Engineer: The surface our nanobody covers on thioredoxin is mostly loops, with a tryptophan, a cysteine and several prolines among them, plus a few charged side chains.

The target is: MSDKIIHLTDDSFDTDVLKADGAILVDFWAEWCGPCKMIAPILDEIADEYQGKLTVAKLNIDQNPGTAPKYGIRGIPTLLLFKTVKWRQPKWVHCLKVS

The starting nanobody is: EVQLVESGGGLVQPGGSLTLSCAASGFTVSNYRNAWYRQAPGKKRELVAGIEADGRLTYMDSVKGRFTISRDNAKNSVYLQMNSLRAEDTAVYYCATALRDGDYHEFVWGQGTLVTVSS

Predicted starting complex, target first:
Amino acid sequence: MSDKIIHLTDDSFDTDVLKADGAILVDFWAEWCGPCKMIAPILDEIADEYQGKLTVAKLNIDQNPGTAPKYGIRGIPTLLLFKTVKWRQPKWVHCLKVS
Amino acid sequence: EVQLVESGGGLVQPGGSLTLSCAASGFTVSNYRNAWYRQAPGKKRELVAGIEADGRLTYMDSVKGRFTISRDNAKNSVYLQMNSLRAEDTAVYYCATALRDGDYHEFVWGQGTLVTVSS
């Protein structure tokens, strides 16, 4: 439903999430993951409702398996919240796991 | 305790073949998605091949027609048959299974087996 969701790659993650302004909610998912598909419509609603306040992004871990290990992700679905702080850009300081 | 153990890696010349094996314990491989990943030195890990619980297969484009993923349920094992090997296939190969725990899939990883393709 929502055209507002950013579809990430391993290569775009730094630019689109880590260097982005504001809060970014990242959904780590795969096509074979039933629970991931159950969350998808909820993420569409959040992306529409919070446009301009929260960016929703998705990273397919089968097509982009390089990023999840960097954040200690051991399974899916996993939702991480990134909020960039100008101070030292400590990427994971404001990274919260959301289930 | 759940475990995956890879074997079958080694040194092979270009154009050669290898069969990688992944023995599972603590769970039944056919109930879950199994996959092979690889990671070359200095490179990001990448999905090579996957087999779903229902048997559906996926392959990365560069290995299609050369690699075959399979399962042997009697031996509770997953295999990767690698033919027509190229230098760019040099990597550590990892077996992974996506176990299901309610509304969450947890990955089990093997230790990896090194494949070196060199003339």

Analyst: Numbering is sequential along each chain, with no antibody scheme. The binder's CDR3 loop lies against target Trp32, Cys33, Pro35, Ile61 and the stretch from Arg74 to Ile76. CDR1 and CDR2 also reach that tryptophan, while the framework meets target Asp10, Asp11, Asp62 and Pro65. All structures and outcomes here are computed predictions, so real binding may differ.

Engineer: In CDR3, His105 rests on target Trp32 and Cys33 and makes a backbone hydrogen bond with Ile76. Would H105Y bind better or worse?

Analyst: Better, by prediction, so H105Y is carried forward. Tyr105 keeps the same contacts, and its larger ring may cover this nonpolar patch more fully.

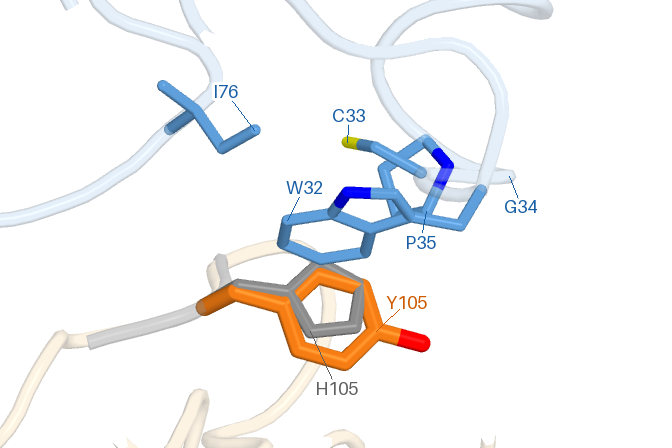
H105Y beside target Trp32, Cys33 and Ile76, with the old side chain gray, the new one orange and target residues blue. Throughout, dashed lines are the polar contacts of just the one model drawn; some don't hold up in repeat predictions, and the text doesn't count them.

Engineer: Glu52 in CDR2 touches target Trp32. Would E52W compromise the binder's hold?

Analyst: Yes, the predicted hold is far weaker. Binder Trp52 still touches the tryptophan, so the contacts don't explain the loss. The site may tolerate bulk poorly.

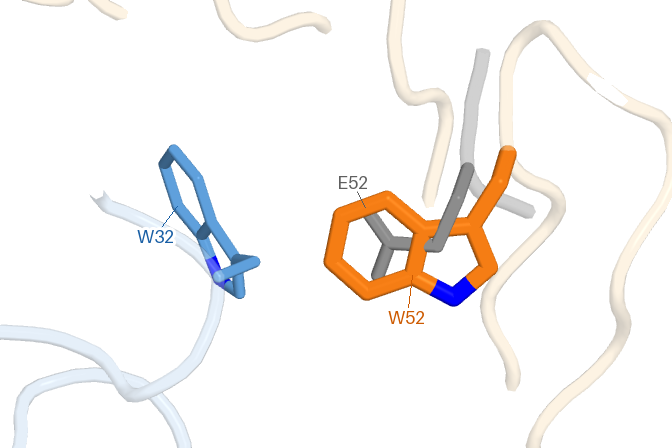
E52W beside target Trp32.

Engineer: Arg33 in CDR1 lies against target Trp32 and forms a salt bridge with Asp62. In CDR3, Asp103 meets target Pro35, and Glu106 grazes target Arg74 and Gly75. Does R33L/D103N/E106Y gain or lose affinity?

Analyst: It is expected to lose a great deal, and the mutant cannot be placed reliably on the target. Leucine cannot form the salt bridge, but any of the three edits could contribute.

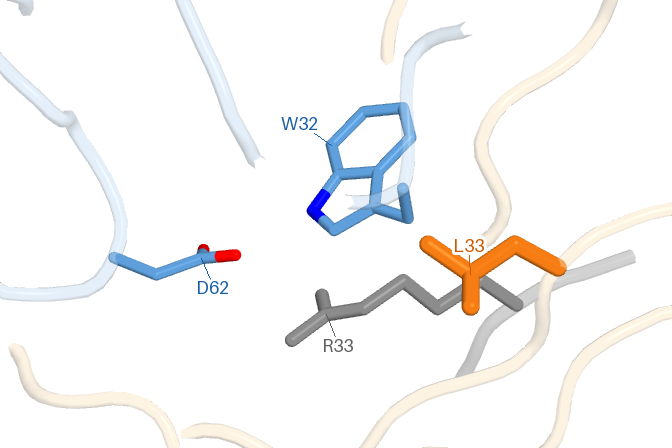
R33L with target Trp32 and Asp62.

Engineer: R33A alone removes the side chain that reaches target Trp32 and Asp62. How does it affect the bound state?

Analyst: The modelled bound state is strongly destabilised, with no dependable arrangement. Alanine presumably lacks both the reach for the ring and the charge for the aspartate.

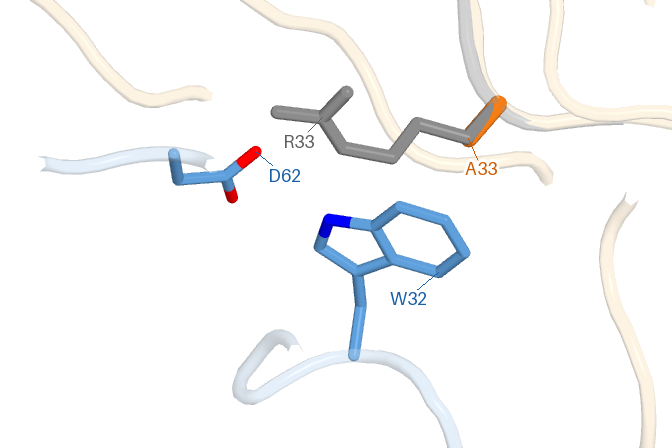
R33A laid onto the earlier design's pose, with target Trp32 and Asp62.

Engineer: Binder Tyr104 contacts target Gly75 and Ile76, and binder Tyr105 covers target Trp32 and Cys33. Binder Phe107 sits among target Trp32, Ile61, Gly75 and Ile76. Would Y104N/Y105L/F107M bind better or worse than the best design so far?

Analyst: Far worse in the prediction, which finds no convincing placement. Removing three CDR3 rings probably strips away much of the packing, though their shares can't be separated here.

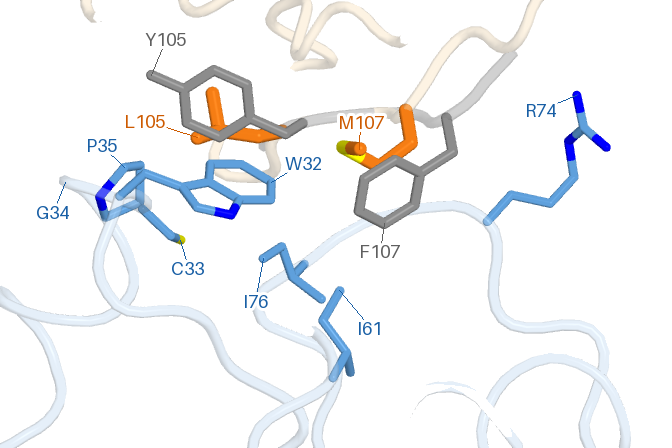
Y105L and F107M with target Trp32, Cys33, Ile61 and Ile76.

Engineer: Besides its packing, binder Tyr104 hydrogen-bonds to the backbone of target Gly75. Would Y104F loosen the hold?

Analyst: Unlikely; the predicted hold is about the same, and tyrosine stays. Phe104 loses that bond and rests on target Ile76 and Pro77, suggesting that the hydroxyl is dispensable while a ring remains.

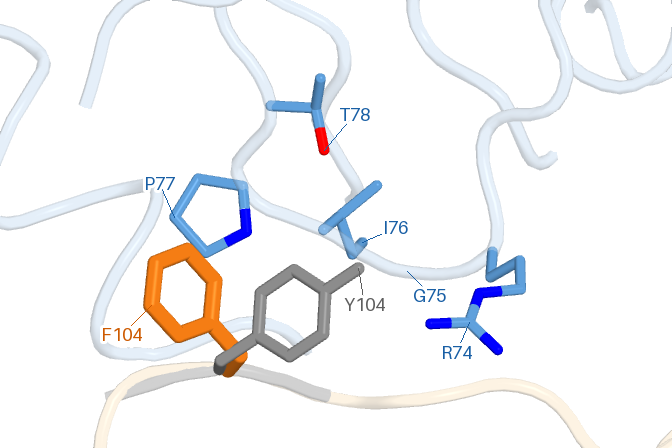
Y104F near target Gly75, Ile76 and Pro77.

Engineer: Y104M swaps that ring, beside target Gly75 and Ile76, for a flexible chain. Is affinity likely to rise or fall?

Analyst: Predicted affinity falls. Met104 touches both residues without the hydrogen bond, and binder Asp103 loses contact with target Pro35. Since phenylalanine manages without the bond, the missing ring is the likelier cause.

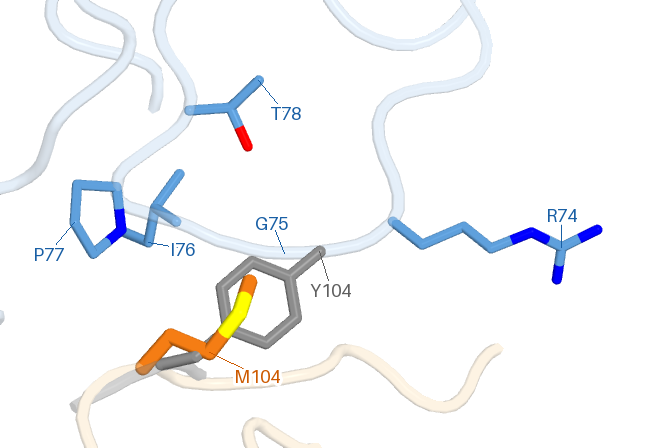
Y104M near target Gly75 and Ile76.

Engineer: Binder Arg33, Tyr105 and Phe107 all touch target Trp32, and the arginine pairs with target Asp62. What does R33Y/Y105I/F107E do to the bound state?

Analyst: It is predicted to be greatly destabilised, leaving no trustworthy contacts. Losing the salt bridge and putting a charge in a nonpolar site are both plausible causes.

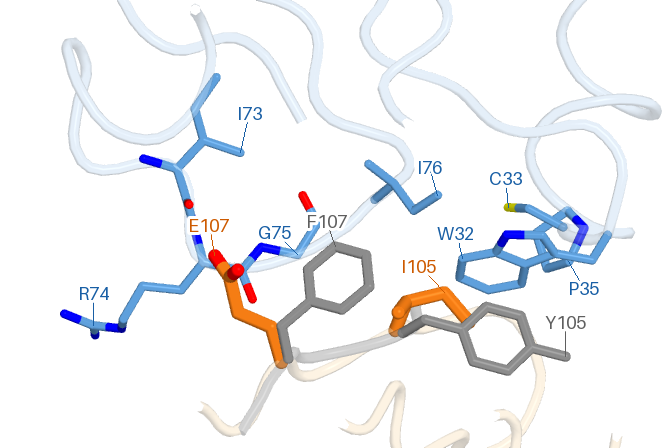
Y105I and F107E laid onto the earlier design's pose, with target Trp32, Cys33, Arg74 and Ile76.

Engineer: D103I/Y105I/F107H changes the binder's aspartate beside target Pro35 and its two rings beside target Trp32. Better or worse?

Analyst: Computed binding is far worse, and the binder's position is uncertain. Its Arg33 is intact, so that residue apparently cannot make up for these combined CDR3 changes.

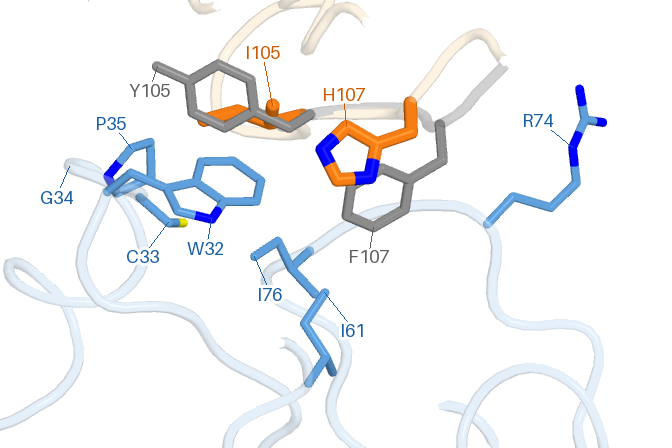
Y105I and F107H with target Trp32, Pro35, Ile61 and Ile76.

Engineer: Would Y104N alone, replacing the ring against target Gly75 and Ile76, compromise the hold?

Analyst: Yes, severely, according to the prediction, and no clear binding position emerges. Small, polar asparagine fares worse than methionine, which fits a need for a broad nonpolar surface here.

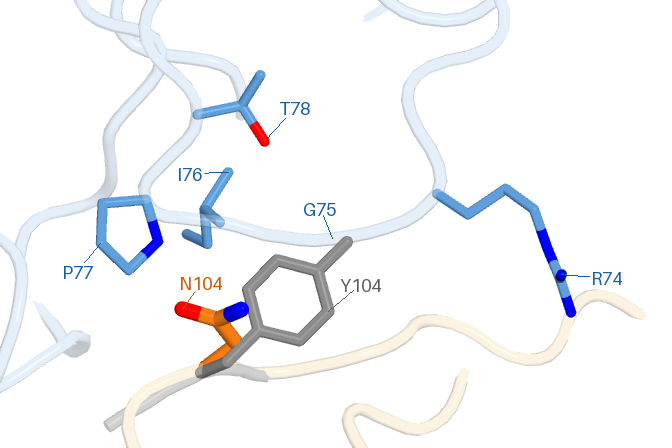
Y104N near target Gly75, Ile76 and Pro77.

Engineer: The binder's Tyr32 in CDR1 and Asp54 in CDR2 make no lasting target contact, while its Asp103 meets target Pro35. Does Y32Q/D54G/D103G gain or lose affinity?

Analyst: It is expected to gain, and all three edits join the best design so far. Gly103 only brushes target Pro35 and Pro77, and framework Lys44 gains packing against target Asp11. Glycines may ease the loops into place, or shedding negative charge may help, but no single edit can take the credit.

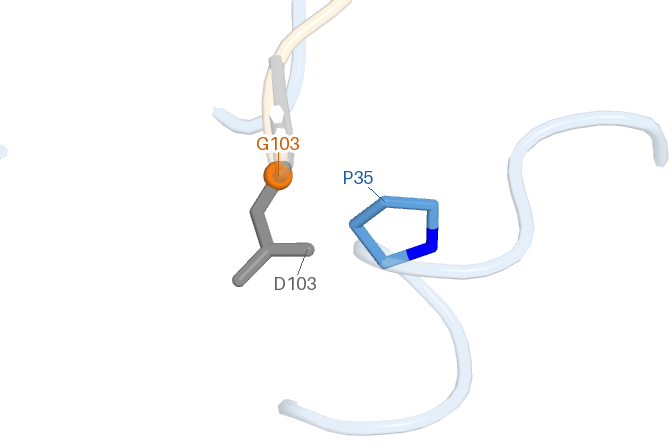
D103G beside target Pro35.

Engineer: Binder Phe107 nestles among target Trp32, Ile61, Gly75 and Ile76, with a backbone hydrogen bond to Arg74. How would you characterise the impact of F107T?

Analyst: The modelled complex is much less stable. Thr107 keeps the backbone bond but loses the packing. A new hydrogen bond from framework Tyr37 to target Asp62 seems a poor substitute for the ring.

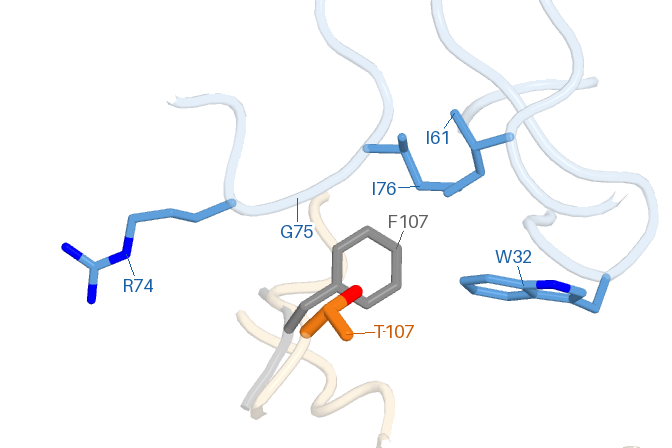
F107T with target Trp32, Ile61, Arg74 and Ile76.

Engineer: Binder Glu52 touches target Trp32, whereas binder Gln32 and CDR2's Arg56 have no consistent target partner. Would Q32S/E52D/R56S bind better or worse?

Analyst: Neither; predicted binding is about the same, so the mutant is not kept. Asp52 and both serines lack persistent target contacts, suggesting that the glutamate's contact is expendable.

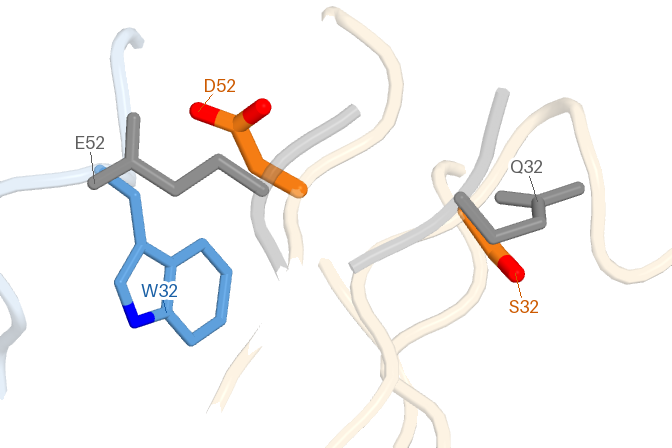
E52D and Q32S with target Trp32.

Engineer: Binder Arg33 pairs with target Asp62, binder Gly103 skims target Pro35 and Pro77, and binder Phe107 fills the site by target Trp32 and Ile61. Would R33G/G103M/F107Y weaken the hold?

Analyst: Yes, a large loss is predicted, with no credible docking. Removing the arginine could suffice, judging by R33A, so this says little about the other two edits.

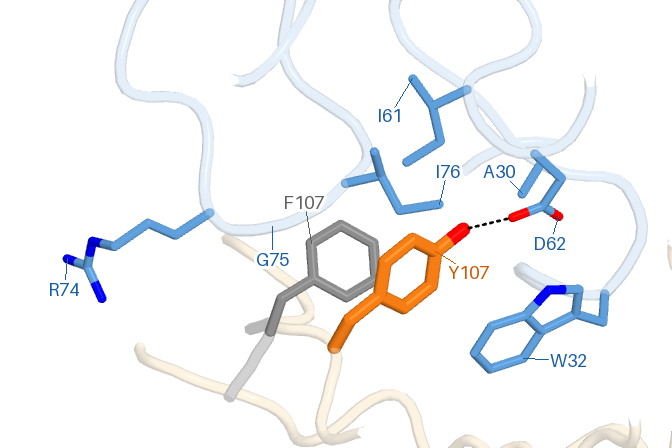
F107Y with target Trp32, Ile61, Asp62 and Ile76.

Engineer: E52D alone shortens the binder side chain touching target Trp32. Is a gain or a loss of affinity more likely?

Analyst: A gain is predicted, and E52D is carried forward. Asp52 has no stable target contact, so no new interaction explains it. A shorter chain may relieve crowding, consistent with E52W. The two serine edits apparently offset this benefit in the earlier mutant.

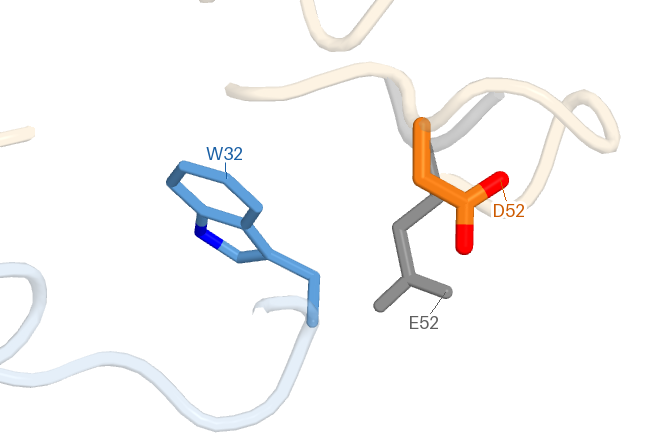
E52D beside target Trp32.

Engineer: R33Y puts a ring where the binder's arginine meets target Trp32 and Asp62. What happens to the bound state?

Analyst: In the model it is strongly destabilised. Tyr33 still touches target Trp32, but the salt bridge is gone and binder Phe107 loses target Ile76, although binder Tyr37 gains a hydrogen bond to target Asp62. Together with R33A, this suggests that the charge pairing matters.

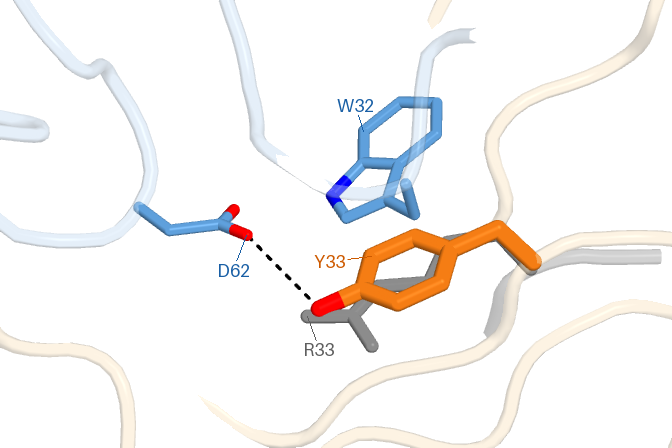
R33Y with target Trp32 and Asp62.

Engineer: Which design is best overall?

Analyst: The one carrying Y32Q/E52D/D54G/D103G/H105Y. It is predicted to bind far better than the start, with a confidently modelled interface.

Its sequence is: EVQLVESGGGLVQPGGSLTLSCAASGFTVSNQRNAWYRQAPGKKRELVAGIDAGGRLTYMDSVKGRFTISRDNAKNSVYLQMNSLRAEDTAVYYCATALRDGGYYEFVWGQGTLVTVSS

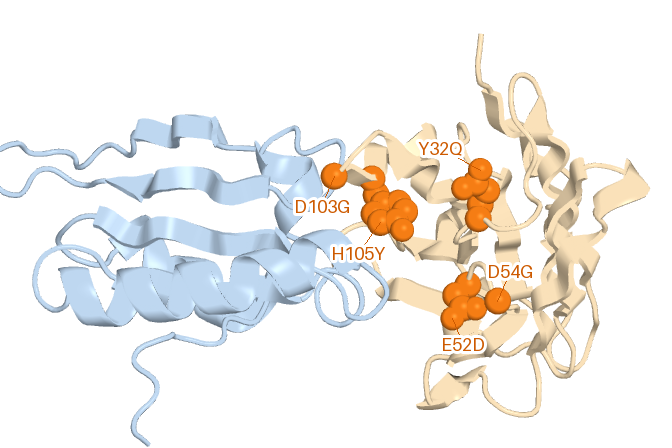
The final complex, with the target pale blue, the binder pale orange and side chains that differ from the start as orange spheres.

Engineer: What does this target want from a binder?

Analyst: The predictions favor an aromatic CDR3 spread over target Trp32 and the loop from Arg74 to Ile76, where backbone hydrogen bonds accompany the packing. On the binder, that means phenylalanine at 107, tyrosine over histidine at 105, and tyrosine or phenylalanine at 104. They also favor binder Arg33, which both lies against the target's tryptophan and pairs with its Asp62.

Around that core, they prefer a short aspartate at binder position 52 and, as a set, Gln32, Gly54 and Gly103. They argue against a bulky ring at 52, small polar side chains at 104 or 107, and giving up the arginine at 33.